Researcher: The target is a type II toxin-antitoxin system RelE/ParE family toxin from Aurantimonas.

Target sequence: MRRTVWEDDASKELEAAVFYIALRDRAAALRVERRVLDAVALLARHPIGRPSKMSGVSQKLVLKTPYLIVYRATDTTLTVLRVLHQSRDWPP

Starting nanobody, numbered sequentially: EVQLVESGGGLVQAGESLRLSCAASGSTVSRYGMGWYRQPPGKQREGVAAIGRRGSTAYAESVKGRFAISKANAKNTVYLQMNSLRPEDTAVYYCKVFAGGRDYWGQGTQVTVSS

Folding the sequences together gives this model.
Amino acid sequence: MRRTVWEDDASKELEAAVFYIALRDRAAALRVERRVLDAVALLARHPIGRPSKMSGVSQKLVLKTPYLIVYRATDTTLTVLRVLHQSRDWPP
Amino acid sequence: EVQLVESGGGLVQAGESLRLSCAASGSTVSRYGMGWYRQPPGKQREGVAAIGRRGSTAYAESVKGRFAISKANAKNTVYLQMNSLRPEDTAVYYCKVFAGGRDYWGQGTQVTVSS
Repeated sequence: MRRTVWEDDASKELEAAVFYIALRDRAAALRVERRVLDAVALLARHPIGRPSKMSGVSQKLVLKTPYLIVYRATDTTLTVLRVLHQSRDWPP
Repeated sequence: EVQLVESGGGLVQAGESLRLSCAASGSTVSRYGMGWYRQPPGKQREGVAAIGRRGSTAYAESVKGRFAISKANAKNTVYLQMNSLRPEDTAVYYCKVFAGGRDYWGQGTQVTVSS
């Protein structure tokens, strides 16, 4: 199983997403956070996301959420680069 | 337990500014996310702004661009800068901590904006 590393941008983006939702619905915010974290854990075992236009960078839509995980995987490490709301343009 | 004390409320004219403070006990602000909520007269409490322990911020659409949440971890204090105040911003403002499975609330501070 790969070790998971979170880039600072990704950690802040997940935090922002969770609190944006929590202002309106704390239960929904916790469900989204759990779904994102579970998806990252799954990618650490099986990095099955789609390639992005950026070399070496992959992406995975988190099911039942509007959030996209942008990541890089090696044989030993999963690096979470971004957590983006899918309404944003990515890659720019 | 977590203790939260709001201050800085008052009566102001439309277009003016106020800065609210929320003093928290212990190391609360560095360990948890914090938020500001408000209850307008006769309405349900609504979310205004939140700040995560890492410093990311989120705002309700009605206040975005006018209000700014910030914090000072060393002072264990969260702030809400409220600019361009409108009569509809009149409410009791509450500080909240997002502490695991429990939410802790302050007692509230009244903000009244007259036209």

All structures and binding effects here are computed rather than measured, and may be mistaken.

What does Ala50→Val do in the binder's CDR2?

Modeller: It is predicted to destabilize the complex greatly. Ala50 packs against the target's Phe19 and Leu23, whereas the valine mutant has no reliable placement on the target. Valine is also hydrophobic, but its two extra methyl groups probably crowd a close fit. The starting design remains the template, meaning the best so far and the basis for the next mutant.

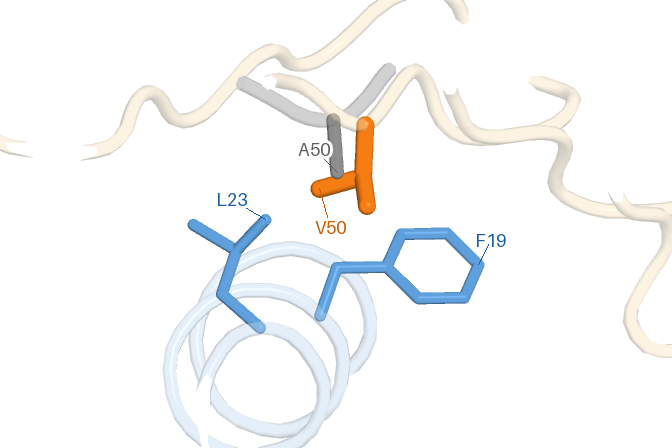
Ala50→Val beside target Phe19 and Leu23, with the old side chain gray, the new one orange and target residues blue. Each close-up shows one of several predicted models, with close polar atoms joined by dashes; the text counts only contacts that most of the models share.

Researcher: And Tyr59→Leu, further along CDR2?

Modeller: That mutant is inferior by the score and is dropped. Tyr59 only grazes the target's Tyr20 and Leu23, yet with leucine the binding arrangement becomes uncertain. Such faint contacts don't explain the loss, though the tyrosine may support the nanobody's own structure.

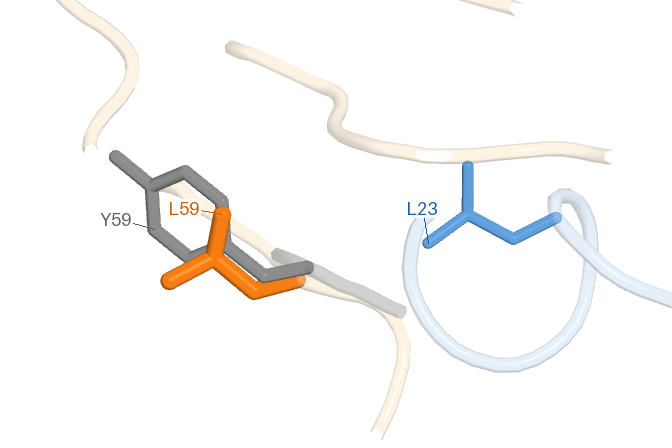
Tyr59→Leu with target Leu23.

Researcher: What about Phe98→Ile in CDR3?

Modeller: It is predicted to destabilize the complex, so phenylalanine stays. Its ring lies against the target's Phe19, while the isoleucine mutant finds no convincing position. A branched aliphatic side chain presumably cannot replace the broad, flat surface of an aromatic ring.

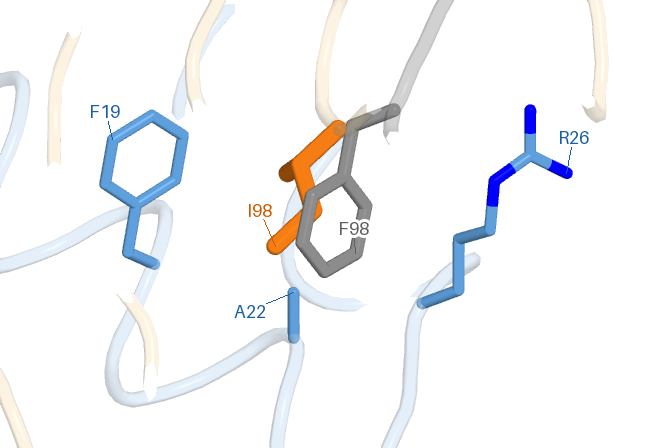
Phe98→Ile with target Phe19, Ala22 and Arg26.

Researcher: How does Ser56→Asn in CDR2 fare?

Modeller: It is far inferior by the score and is discarded. Ser56 hydrogen-bonds to the target's Glu15 through both backbone and side chain, and packs against Ala16. With asparagine, the complex cannot be modelled with confidence. An amide can hydrogen-bond too, so the likelier problem is its extra bulk so near the target helix.

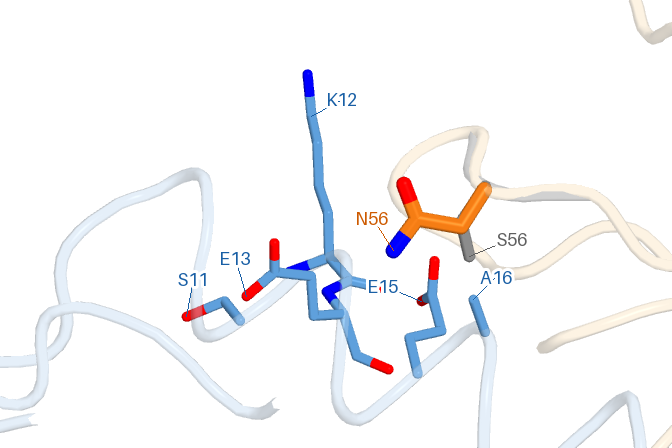
Ser56→Asn, overlaid on the earlier design's pose, with target Ser11, Lys12, Glu13, Glu15 and Ala16.

Researcher: What happens with Gly100→Ala in CDR3?

Modeller: This mutation is predicted to stabilize the complex, and the mutant becomes the template. The backbone of Gly100 hydrogen-bonds to the target's Arg26, but Ala100 makes no persistent contact, so its contacts don't account for the gain. Alanine allows fewer backbone conformations than glycine and may steady the loop.

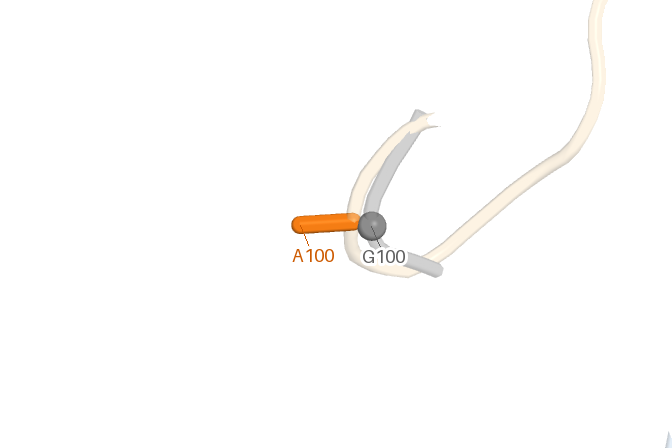
Gly100→Ala, with no target residue near enough to be drawn.

Researcher: And Phe98→Trp on that template?

Modeller: By the score it is about level, so phenylalanine is kept. Phe98 here packs against the target's Phe19, Ala22 and Arg26, and tryptophan covers the same residues. Elsewhere in the binder, Tyr37 gains a hydrogen bond to the backbone of target Leu23, while Ala58 loses its packing on Phe19. The larger ring seems to fit, with changes that may offset each other.

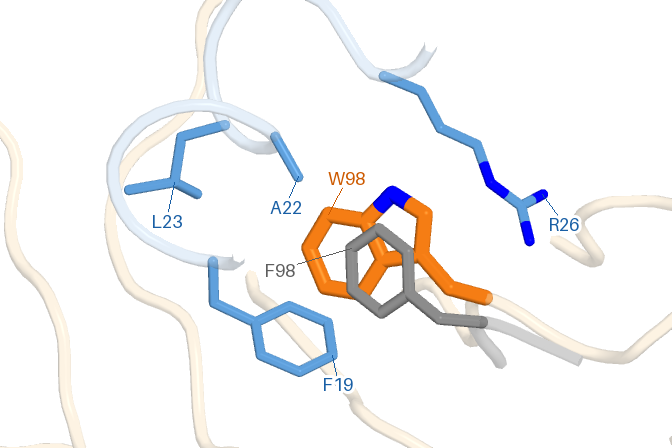
Phe98→Trp with target Phe19, Ala22, Leu23 and Arg26.

Researcher: What does Gly52→Lys do in CDR2?

Modeller: A large destabilization of the complex is predicted, and the template stands. Gly52 just brushes the target's Glu15 and Phe19, and the lysine mutant has no dependable docked position. Lysine could in principle pair with Glu15, but this spot probably lacks room for a long side chain. A glycine with little contact may still be what lets a loop lie close.

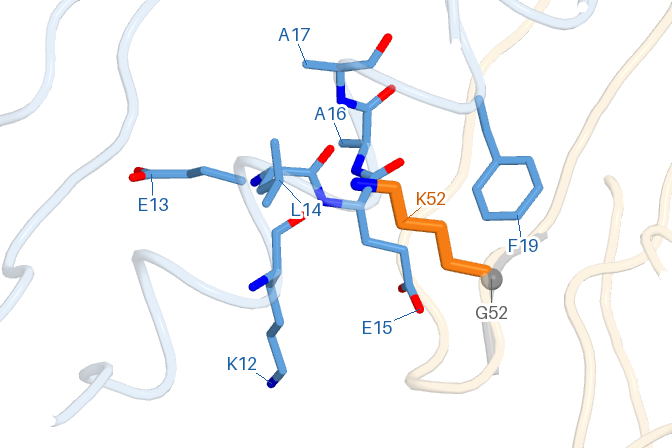
Gly52→Lys, overlaid on the earlier design's pose, with target Lys12 through Ala17 and Phe19.

Researcher: What about Gly55→Arg and Ser56→Arg in CDR2, together with Phe98→Asp in CDR3?

Modeller: The combination is far inferior by the score and is not kept. In the template, Gly55 skims the target's Glu15, Ser56 bonds to it and packs on Ala16, and Phe98 covers Phe19, Ala22 and Arg26. The mutant's placement is unresolved. The arginines may be too bulky, and aspartate puts a charge where a ring packs, but the blame cannot be divided among them.

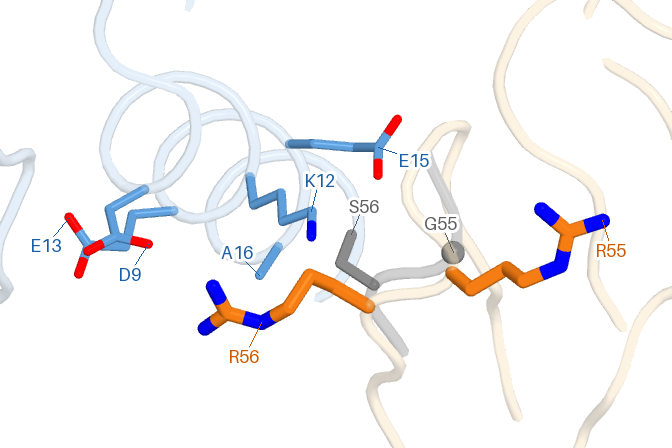
Ser56→Arg and Gly55→Arg, overlaid on the earlier design's pose, with target Asp9, Lys12, Glu13, Glu15 and Ala16.

Researcher: How does Ala58→Met in CDR2 compare?

Modeller: It is predicted to destabilize the complex severely, so alanine stays. Ala58 sits against the target's Phe19 and Tyr20, and with methionine no trustworthy arrangement emerges. Methionine often packs well against aromatic rings, which suggests that the obstacle here is space.

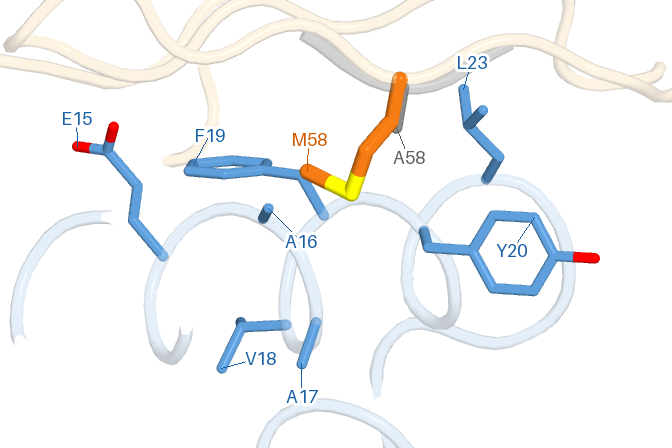
Ala58→Met, overlaid on the earlier design's pose, with target Glu15 through Tyr20 and Leu23.

Researcher: And Gly33→Pro in CDR1, with Ser56→Asp and Ala58→Ser in CDR2?

Modeller: By the score this mutant is much inferior, and it is set aside. Gly33 lightly touches the target's Phe19, Ser56 bonds to Glu15, and Ala58 packs on Phe19 and Tyr20, whereas the mutant cannot be placed reliably. Proline could distort the backbone, aspartate could repel Glu15, and serine brings polarity to a hydrophobic contact. Any of these might be responsible.

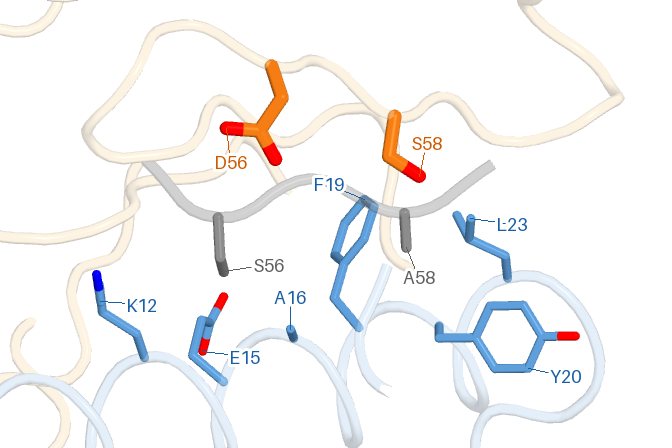
Ala58→Ser and Ser56→Asp with target Lys12, Glu15, Ala16, Phe19, Tyr20 and Leu23.

Researcher: What does Phe98→Val give?

Modeller: It is predicted to destabilize the complex greatly and is not adopted. The ring that spans the target's Phe19, Ala22 and Arg26 gives way to a short, branched group, and the docking becomes doubtful. Together with the isoleucine and tryptophan mutants, this suggests that position 98 needs a large aromatic surface.

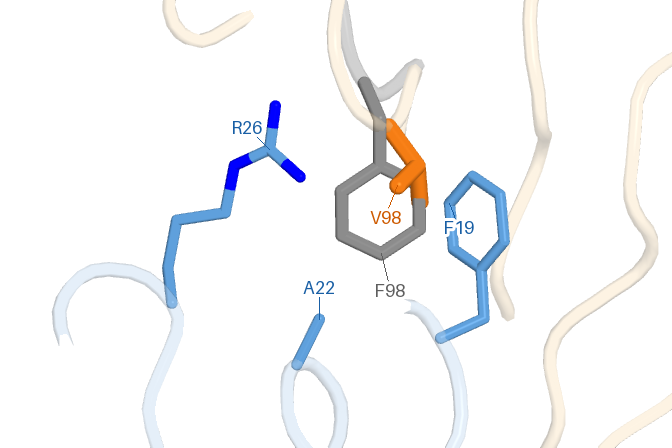
Phe98→Val, overlaid on the earlier design's pose, with target Phe19, Ala22 and Arg26.

Researcher: What about Arg54→Leu in CDR2?

Modeller: That mutant is superior by the score and becomes the template, carrying Ala100 with it. Like arginine, leucine packs against the target's Ser11 and Glu15 and hydrogen-bonds to Glu15 through its backbone. The unchanged contacts leave the gain unexplained. Arginine makes no salt bridge here, so a less flexible, uncharged side chain may supply the same packing at lower cost.

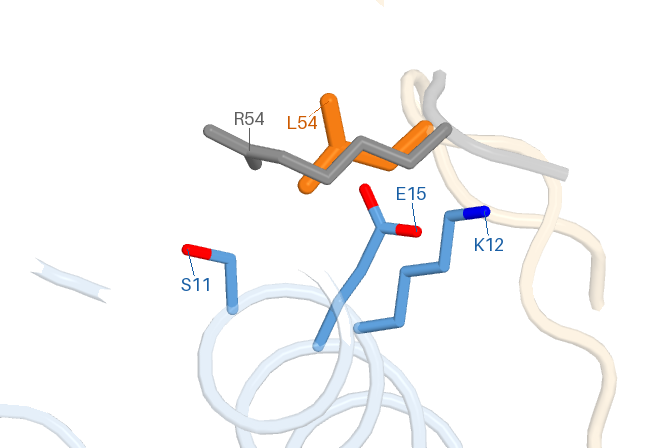
Arg54→Leu with target Ser11, Lys12 and Glu15.

Researcher: How do Ala50→Glu and Gly52→Glu in CDR2 fare with Asp103→Glu in CDR3?

Modeller: Together they are predicted to destabilize the complex severely, and none is kept. Ala50 packs on the target's Phe19 and Leu23, Gly52 lies at the edge of Glu15 and Phe19, and Asp103 packs against Arg26 and forms a salt bridge with it. No clear binding mode is found for the mutant. Glu103 preserves the charge, so I suspect the bulk and charge added at 50 and 52, though neither is isolated here.

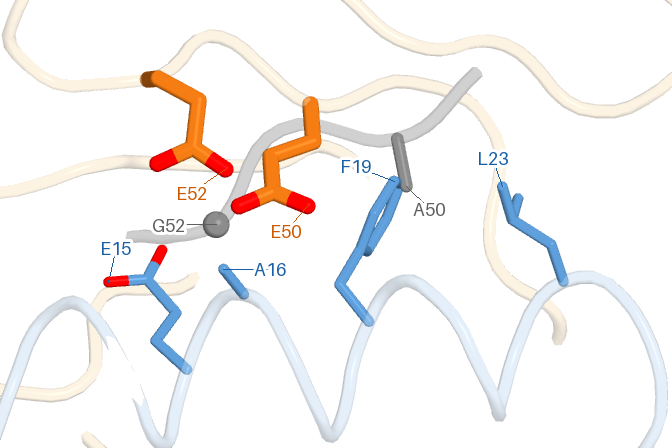
Ala50→Glu and Gly52→Glu with target Glu15, Ala16, Phe19 and Leu23.

Researcher: And Tyr59→Phe in CDR2, with Arg102→Pro and Asp103→Ser in CDR3?

Modeller: This set is far inferior by the score, leaving the template unchanged. Tyr59 has only glancing contact with the target's Tyr20 and Leu23, as Arg102 does with Arg26, while Asp103 holds the salt bridge to Arg26. The mutant's position on the target is uncertain. Serine cannot form that bridge, proline may reshape the loop, and phenylalanine lacks tyrosine's hydroxyl, but their effects cannot be separated.

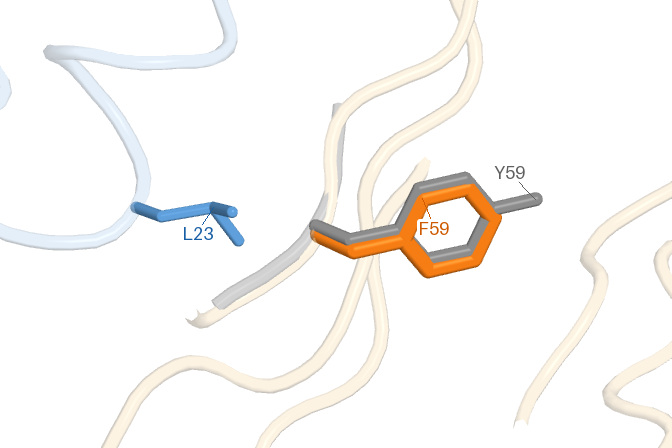
Tyr59→Phe, overlaid on the earlier design's pose, with target Leu23.

Researcher: What happens with Ser56→Gly in CDR2, plus Phe98→Trp and Gly101→Ser in CDR3?

Modeller: They are predicted to stabilize the complex, and all three enter the template. Gly56 keeps the backbone hydrogen bond to the target's Glu15, giving up serine's other bonds and packing with Glu15 and Ala16. Phe98 packs only on Phe19 in the preceding template, whereas Trp98 also reaches Ala22, Leu23 and Arg26. Gly101 grazes Arg26, and Ser101 has no lasting contact. The binder's Tyr37 gains a hydrogen bond to the backbone of Leu23, and its Leu54 stops packing on Ser11.

The broader packing may help, but tryptophan alone was neutral on an earlier template, so the credit belongs to the set. Serine's hydroxyl is apparently dispensable here, which fits the idea that small size matters most at 56.

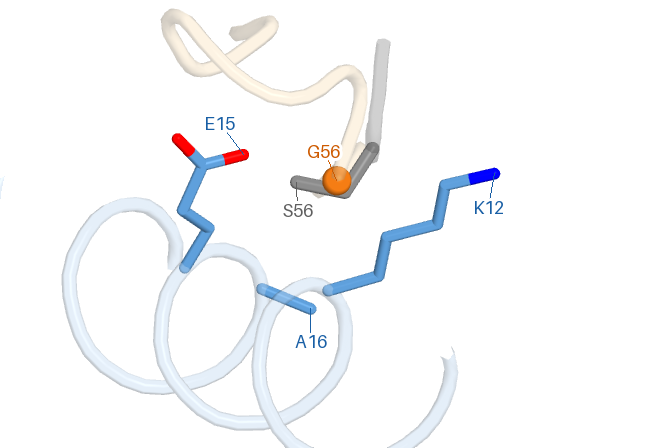
Ser56→Gly with target Lys12, Glu15 and Ala16.

Researcher: What about Gly52→Gln and Ala58→Gly in CDR2, with Asp103→Arg in CDR3?

Modeller: That mutant is much inferior by the score and is rejected. Gly52 sits lightly against the target's Glu15 and Phe19, Ala58 packs on Phe19 and Tyr20, and Asp103 pairs with Arg26. After the changes, no credible docking is found. Glutamine may crowd the helix, glycine removes a packing methyl, and arginine could repel Arg26, though no single cause is established.

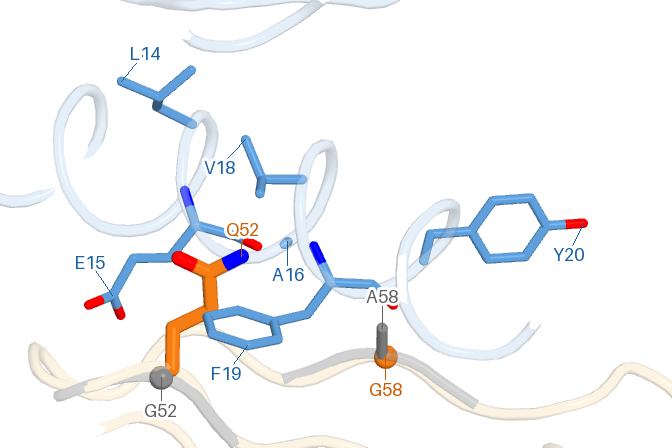
Ala58→Gly and Gly52→Gln with target Leu14, Glu15, Ala16, Val18, Phe19 and Tyr20.

Researcher: Which design is best overall?

Modeller: The one carrying Arg54→Leu, Ser56→Gly, Phe98→Trp, Gly100→Ala and Gly101→Ser. It is far superior to the start by the score, although confidence in its predicted interface is only moderate.

Final sequence: EVQLVESGGGLVQAGESLRLSCAASGSTVSRYGMGWYRQPPGKQREGVAAIGRLGGTAYAESVKGRFAISKANAKNTVYLQMNSLRPEDTAVYYCKVWAASRDYWGQGTQVTVSS

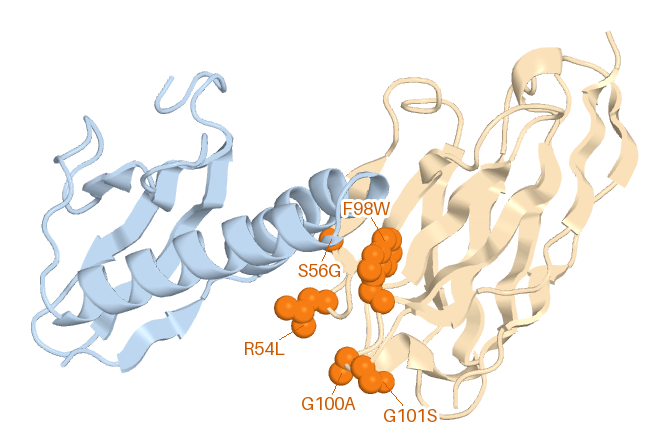
The whole final complex, with the target pale blue, the binder pale orange and side chains that differ from the start as orange spheres.

Researcher: What does this target want from a binder?

Modeller: The predictions favor a close fit along its helical surface from Glu15 to Arg26. The backbone of binder residues 53 to 56 hydrogen-bonds to Glu15, with leucine preferred over arginine at 54 and serine or glycine suiting 56. The hydrophobic patch of Phe19, Tyr20 and Leu23 takes small alanines at binder positions 50 and 58, and a large aromatic ring at 98.

Around that patch, the framework's Tyr37 packs on target Leu23 and bonds to the backbone of Ala22 and Leu23, while its Glu61 bonds to Tyr20. Target Arg26 is met by the binder's acidic Asp103 and the backbone of Ala99, and alanine is favored over glycine at 100.

The predictions argue against added bulk at binder positions 50, 52, 56 and 58, even when the charge or hydrophobicity looks complementary, and against branched aliphatic side chains at 98 or leucine in place of Tyr59. Keeping Asp103 also looks prudent, although it changes only alongside other mutations.